The starting design is a 91-residue minibinder that sits edge to edge with a strand of its target, a nuclear transport factor 2 family protein, and rests the face of its sheet against a neighbouring helix. Nobody has measured binding here: all structures and outcomes are computed predictions.

Target sequence: MTLLPETGYVPTAEDRAGLDAWFAEYDARSARRDIEGMADMAVFPLNLVSDDAHGDGRSAQWDRDRFVATMTGVMGEGGGDISFESTRTPVFLSPSMAVVFTDSTMTAGGEERRLRYADILIRRDGVWAFQTMAQGGWGEYL

Starting binder: MEEKKKAIVVITYRLPGEDAIKSIQYTKIDEDVLEYIKNFFEKYPYAEGVEIYVMRQDRDEMHKLVVNPANEEDKEKVLKELEEILEEPQE

A model of the two together, with the target as the first chain:
Amino acid sequence: MTLLPETGYVPTAEDRAGLDAWFAEYDARSARRDIEGMADMAVFPLNLVSDDAHGDGRSAQWDRDRFVATMTGVMGEGGGDISFESTRTPVFLSPSMAVVFTDSTMTAGGEERRLRYADILIRRDGVWAFQTMAQGGWGEYL
Amino acid sequence: MEEKKKAIVVITYRLPGEDAIKSIQYTKIDEDVLEYIKNFFEKYPYAEGVEIYVMRQDRDEMHKLVVNPANEEDKEKVLKELEEILEEPQE
Repeated sequence: MTLLPETGYVPTAEDRAGLDAWFAEYDARSARRDIEGMADMAVFPLNLVSDDAHGDGRSAQWDRDRFVATMTGVMGEGGGDISFESTRTPVFLSPSMAVVFTDSTMTAGGEERRLRYADILIRRDGVWAFQTMAQGGWGEYL
Repeated sequence: MEEKKKAIVVITYRLPGEDAIKSIQYTKIDEDVLEYIKNFFEKYPYAEGVEIYVMRQDRDEMHKLVVNPANEEDKEKVLKELEEILEEPQE
């Protein structure tokens, strides 16, 4: 028996395909470091939830300028080869709301880094967008 | 020697019996993108719902290719389409 979160909504194949295509677009923008394009896939104010190196939880709401500035700094001046291998597990809360858990391994210059995070997405007028990003260890950026 | 074109590749797929979707993001400057995708087909011959998104860094267009890795004709068609996308003259 598995104790998984239950949802009152079971997504259709179309719902899943739409979300998958949306993430494929996001991953493409991320891979080319199109940070303005990534910001276009979020609503602002954007909720950020994290914690710091001391284990204290933190949260903030970012406007677009803050998102762009922070992500520019975090992603750096990369021009080398980078790959991400991600597993995304969506839990639809309704036709227009999903919580997506991501397990990812980033490889850059032969070094691996493992990431785990969750996002809350909402769909407005048929268009998905990030509403909340939750990832540990980002408290110093908040 | 010919200058290799940069490309961004995103491969999305599912494994049998799993609800999670998997995504590989890949940016290469000096490696053969076609060889990378051939290796994906060898590593994941049972992958389902495989979609390959390709965007050249000198272009705005993202190409979407659907492939069944268990079907040899399908793989050959997709590799040929990828080759054509990557070898288009620079605008």

The binder's second strand forms the seam, with Ile21, Ser23, Gln25 and Thr27 making backbone hydrogen bonds to target Arg88, Ser86, Phe84 and Ile82, respectively. Its first and third strands cover the target helix from Asp20 to Arg32. Each mutant is compared with the parent, meaning the best design so far.

Problem: Is the V10R mutant predicted to bind better than the parent, worse, or the same?

Solution: Worse. Val10, on the binder's first strand, rests against target Asp27. Arginine makes a salt bridge with that aspartate, but it also brings its positive charge near target Arg88, and binder Ser23 loses its hydrogen bond to Asp27. The new ion pair may cost more than it gives.

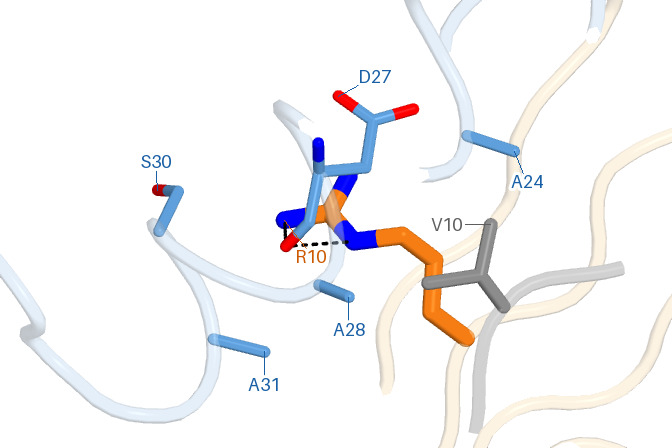
V10R near target Ala24, Asp27 and Ala31, with the old side chain in gray, the new one in orange and target residues in blue. Here and below, any dashes link polar atoms that lie close in one sampled model; the description keeps to bonds found in a majority of the models.

Problem: Compare the mutant carrying I24P and Y53I with the parent: which is expected to bind more tightly?

Solution: The parent, by far. Binder Ile24 lies in the pairing strand against target Glu85, and Tyr53 reaches from the third strand to target Ala24. The mutant cannot be placed reliably on the target, so its contacts are unknown. Proline lacks a backbone NH and may distort the strand, though its effect cannot be separated from that of Y53I.

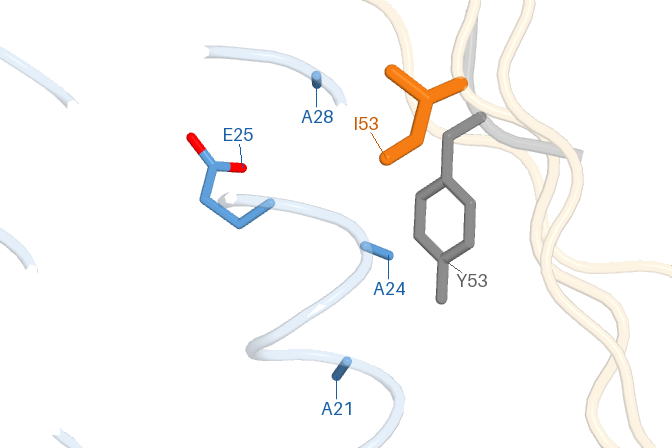
Y53I with target Ala21, Ala24, Glu25 and Ala28.

Problem: What is the expected binding outcome of D19S relative to the parent?

Solution: Likely comparable, so the parent stays. Binder Asp19 sits in a loop and hydrogen bonds through its backbone to target Arg16. Serine does the same, which suggests the side chain matters little.

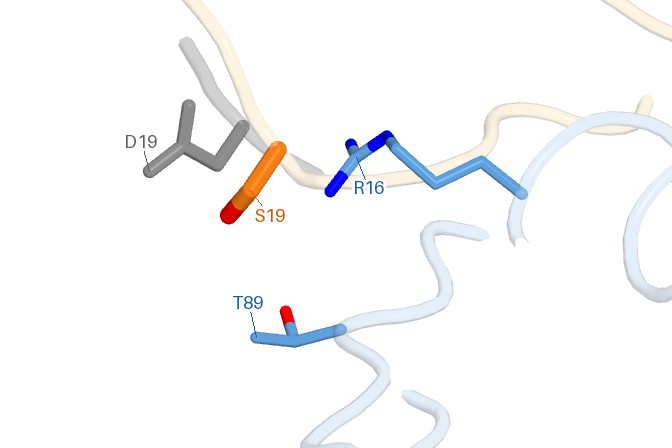
D19S with target Arg16 and Thr89.

Problem: Suppose someone swaps in I21S. Would that be a predicted upgrade for binding?

Solution: Yes, a large one. Binder Ile21 presses against target Asp20 and Arg88. Serine gives up that packing but keeps the backbone bond to Arg88, while binder Tyr53 and Met62 gain contact with target Ala28. Perhaps a greasy side chain suits this charged spot poorly, and removing it lets the sheet settle against the helix. I21S is carried forward.

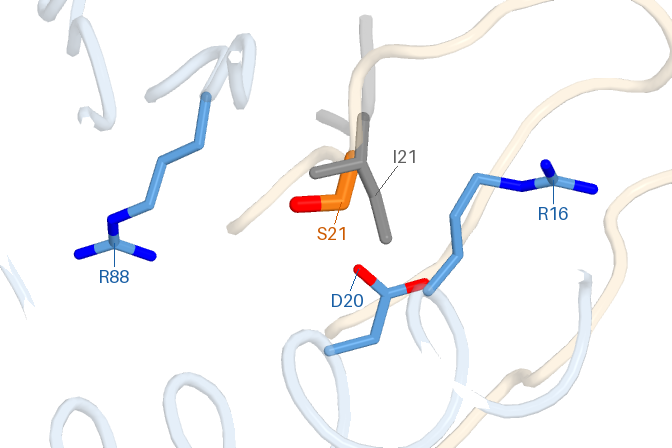
I21S with target Arg16, Asp20 and Arg88.

Problem: With T12V and S21N together, is predicted binding better, worse, or the same?

Solution: Far worse. On the binder's first strand, Thr12 contacts target Ala24, whereas Val12 meets Asp20. Binder Asn21 only grazes the target and loses the backbone bond that serine makes to Arg88. Binder Tyr53 and Met62 also leave target Ala28. The binder appears to slip, but neither substitution can be blamed alone.

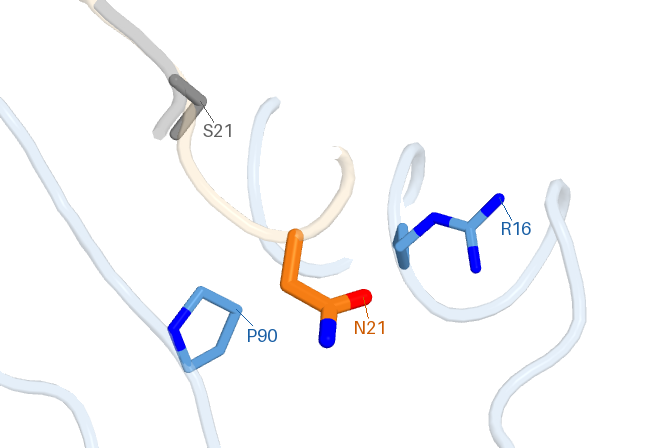
S21N near target Arg16 and Pro90, with the old binder laid onto the new pose.

Problem: Which is modelled to bind more tightly, the Q25F mutant or the parent?

Solution: The parent, by a wide margin. Binder Gln25 lies against target Phe84 and pairs with its backbone. Phenylalanine keeps this and adds contact with target Asp27 and Ala31. Elsewhere, binder Tyr26, Tyr53 and Met62 lose their contacts with target Ser83, Ala28 and Arg32, respectively. The rigid ring may act as a wedge that loosens the surrounding fit.

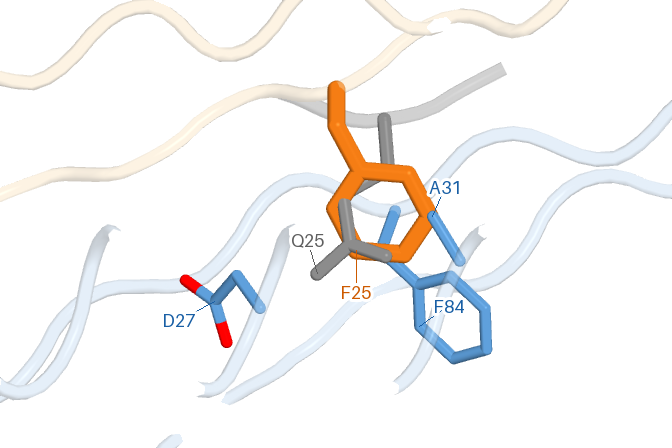
Q25F with target Asp27, Ala31 and Phe84.

Problem: What outcome is expected from combining I24W and M62D?

Solution: Binding is likely much impaired. Tryptophan at binder position 24 touches target Glu85, just as isoleucine does. In a binder loop, Met62 lies against target Ala28 and Arg32, and aspartate trades that packing for a salt bridge to Arg32. Lost nonpolar cover on the helix is a plausible cost, but the bulky tryptophan could also be responsible.

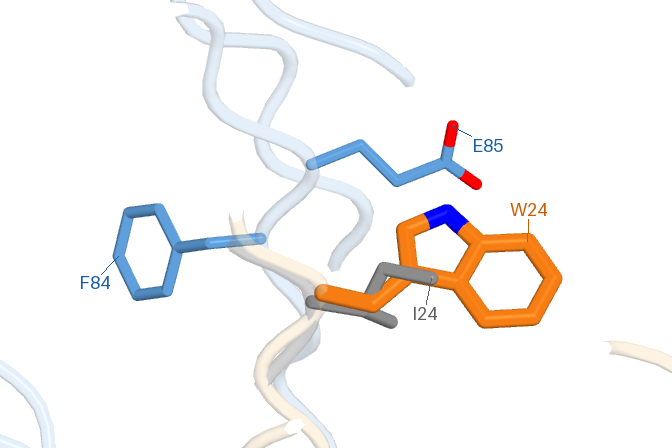
I24W with target Phe84 and Glu85.

Problem: Would swapping in E51I be an upgrade for predicted binding?

Solution: Yes, an upgrade. Glu51, on the binder's third strand, hardly reaches target Ala24. Isoleucine nestles against target Ala21 and Ala24, and its strand neighbours Tyr53 and Met55 pick up target Glu25 and Ala28. Alanine methyl groups probably make better partners for a nonpolar side chain than for a carboxylate, and isoleucine is at home in strands. E51I joins I21S in the parent.

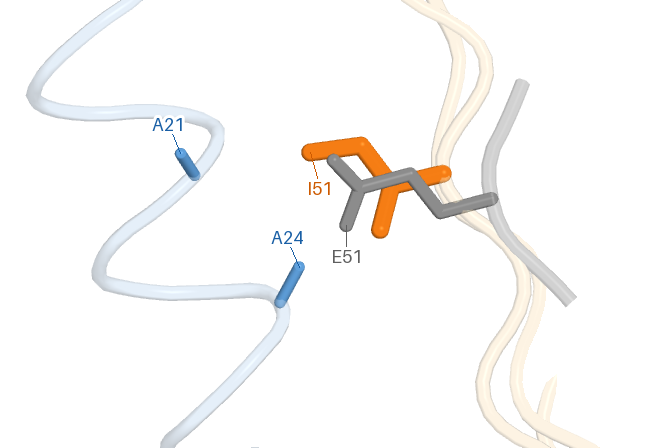
E51I with target Ala21 and Ala24.

Problem: Is D19L better, worse, or the same as the parent for computed binding?

Solution: About the same. In this parent, binder Asp19 only brushes target Arg88 and Pro90. Leucine contacts target Thr89 and makes a backbone hydrogen bond to Arg16, but at the far end of the seam binder Thr27 loses its backbone bond to target Ile82. Gains and losses may cancel, and the substitution is not kept.

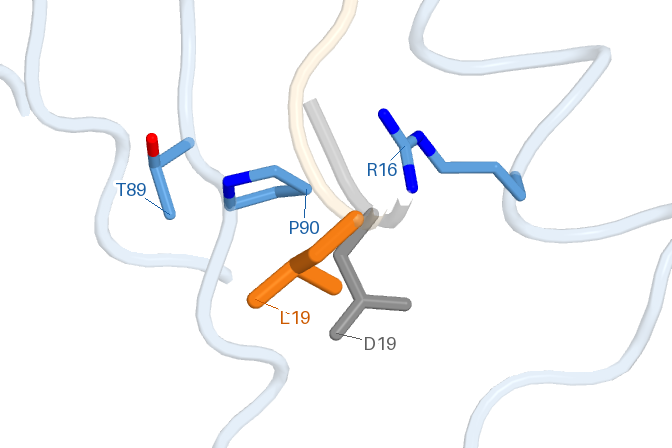
D19L with target Arg16, Thr89 and Pro90.

Problem: Set the mutant with S21Q and D60P beside the parent: which is predicted to bind more tightly?

Solution: The mutant. Like serine, binder Gln21 pairs with the backbone of target Arg88, but it also reaches target Asp20, lying against it and hydrogen bonding to its backbone. At binder loop position 60, proline replaces aspartate's salt bridge to target Arg32 with a backbone hydrogen bond. A longer polar reach and a stiffer loop could each help, and their shares are unknown. Both substitutions are carried forward.

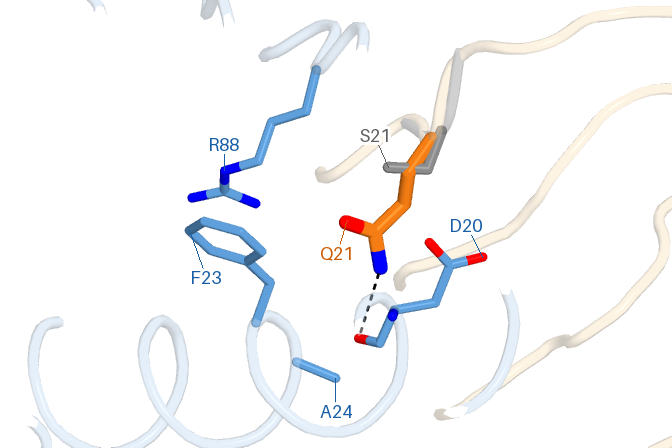
S21Q with target Asp20, Phe23, Ala24 and Arg88.

Problem: How is Y26T expected to bind relative to the parent?

Solution: Likely comparably. Tyr26, on the binder's pairing strand, lies across target Ser83 and Glu85 and hydrogen bonds to the glutamate. Threonine merely skims Ser83. The tyrosine's contacts apparently add little, though with nothing gained, the parent keeps it.

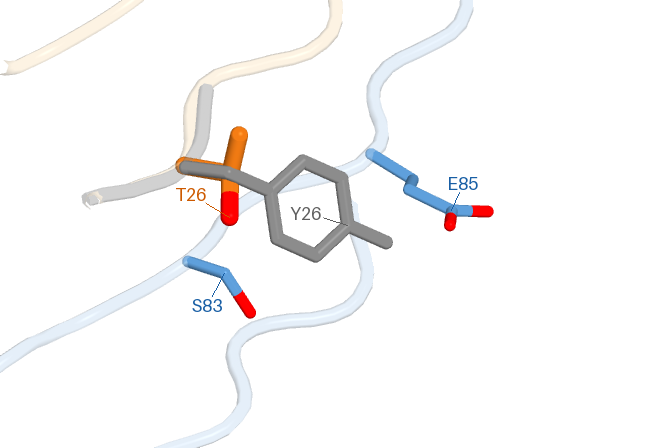
Y26T with target Ser83 and Glu85.

Problem: Suppose Q21Y goes in. Is that a predicted upgrade?

Solution: No, a downgrade. Binder Tyr21 keeps the backbone pairing and leans on target Asp20, Phe23 and Arg88, but loses glutamine's hydrogen bond to the Asp20 backbone. Binder Ile24 and Tyr26 also stop packing against target Glu85. Together with the isoleucine result, this suggests that largely nonpolar bulk is a poor match here.

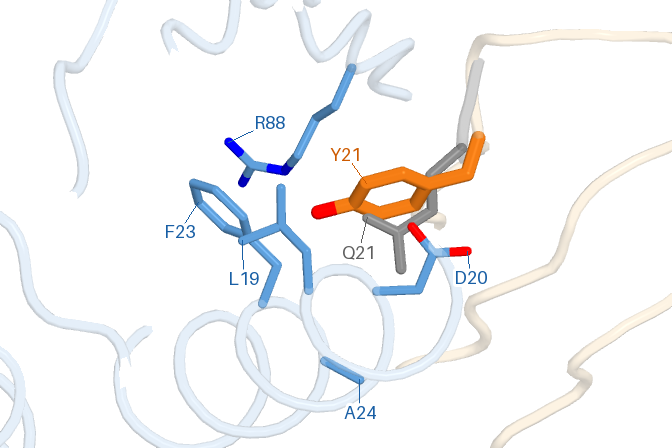
Q21Y with target Asp20, Phe23 and Arg88.

Problem: Does M55W leave modelled binding better, worse, or the same?

Solution: Worse. Met55, on the binder's third strand, touches target Ala28 and Arg32. Tryptophan retains only Arg32, and binder Met62 loses target Arg29. Flexible methionine probably follows the helix surface more closely than a broad, rigid ring can.

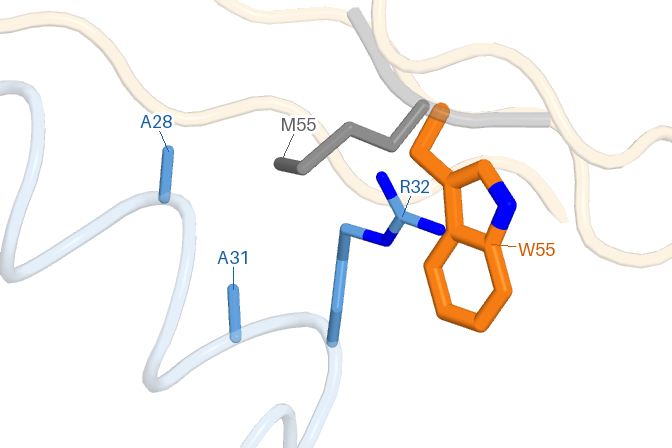
M55W with target Ala28, Ala31 and Arg32.

Problem: Between the Y46D mutant and the parent, which is expected to hold the target more tightly?

Solution: Neither; they look equivalent. Binder position 46 lies in a loop where neither tyrosine nor aspartate makes lasting contact with the target, which is presumably why such different chemistry has so little effect. The parent is unchanged.

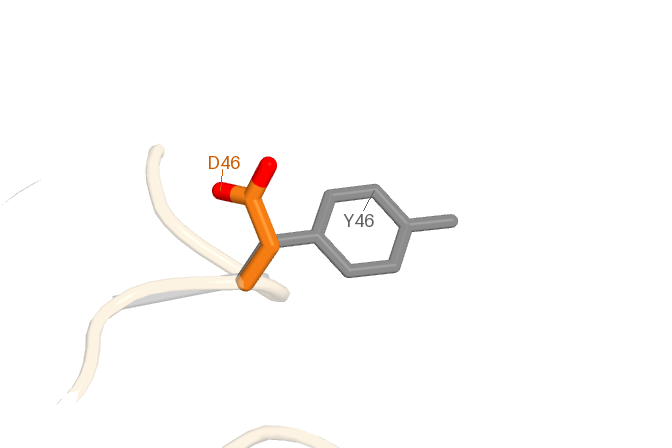
Y46D, with no target residue close enough to be drawn.

Problem: What is the expected binding outcome of V10W?

Solution: Likely severely impaired. Binder Val10 now sits at the edge of contact with target Asp27, Ala28 and Ala31. Tryptophan presses against Asp27 and Ala31, while binder Lys22 and Ser23 lose their hydrogen bonds to target Thr87 and Asp27. As with arginine, a large side chain here seems to disturb the neighbouring strand's polar contacts.

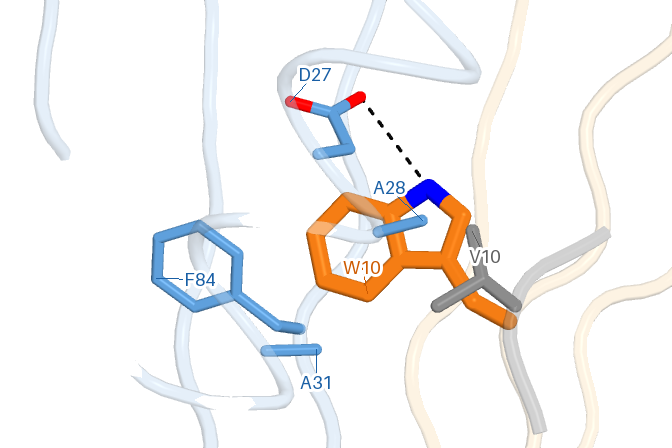
V10W with target Asp27, Ala28, Ala31 and Phe84.

Problem: Suppose someone swaps in T12I and Y53F together. Would predicted binding improve?

Solution: No, it is a downgrade. Binder Ile12 contacts target Ala24, as threonine does. Binder Phe53 keeps target Ala24 and Ala28 but, lacking tyrosine's hydroxyl, no longer touches Glu25. Binder Ile51 comes away from target Ala21 and Ala24, and Met55 from Ala28. Either the added bulk or the missing hydroxyl could unsettle the fit along the helix.

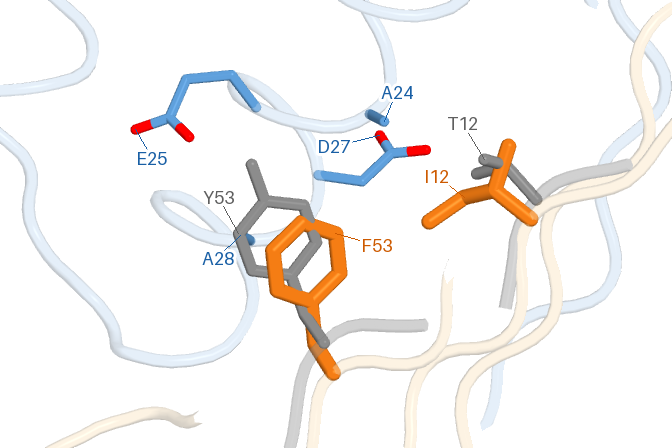
Y53F and T12I with target Ala24, Glu25, Asp27 and Ala28.

The best design of the series carries Gln21, Ile51 and Pro60, or I21Q, E51I and D60P relative to the start. It is predicted to bind far better than the starting design, and its interface is modelled with confidence.

Final binder: MEEKKKAIVVITYRLPGEDAQKSIQYTKIDEDVLEYIKNFFEKYPYAEGVIIYVMRQDRPEMHKLVVNPANEEDKEKVLKELEEILEEPQE

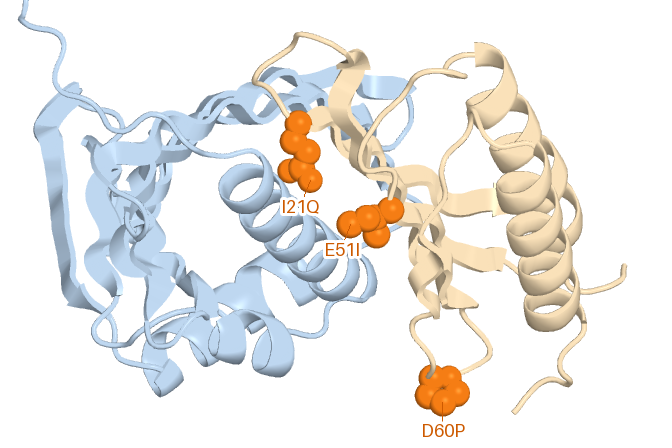
The whole final complex, with the target in pale blue, the binder in pale orange and side chains that differ from the start as orange spheres.

So what does this target want from a binder? The predictions favor a strand that pairs through binder positions 21, 23 and 25 with target Arg88, Ser86 and Phe84, supported by hydrogen bonds from binder Lys22 to target Thr87 and binder Ser23 to target Asp27. Position 21 prefers serine to isoleucine and glutamine to tyrosine, although polarity is no guarantee, since asparagine fares badly alongside T12V.

Against the helix, the predictions favor close, mostly nonpolar cover of target Ala21, Ala24 and Ala28, supplied by binder Thr12, Ile51, Tyr53, Met55 and Met62. Salt bridges flank this patch, from binder Lys6 to target Asp81 and binder Arg14 to target Asp20. Binder positions 19, 26 and 46 tolerate the substitutions tried.

The predictions argue against large side chains at binder position 10 and against the aromatic rings tried at 21, 25 and 55. Proline in the pairing strand and aspartate at 62 are also suspect, though each appears only with a second substitution. A new contact is best judged by what happens to the strand pairing and helix packing around it.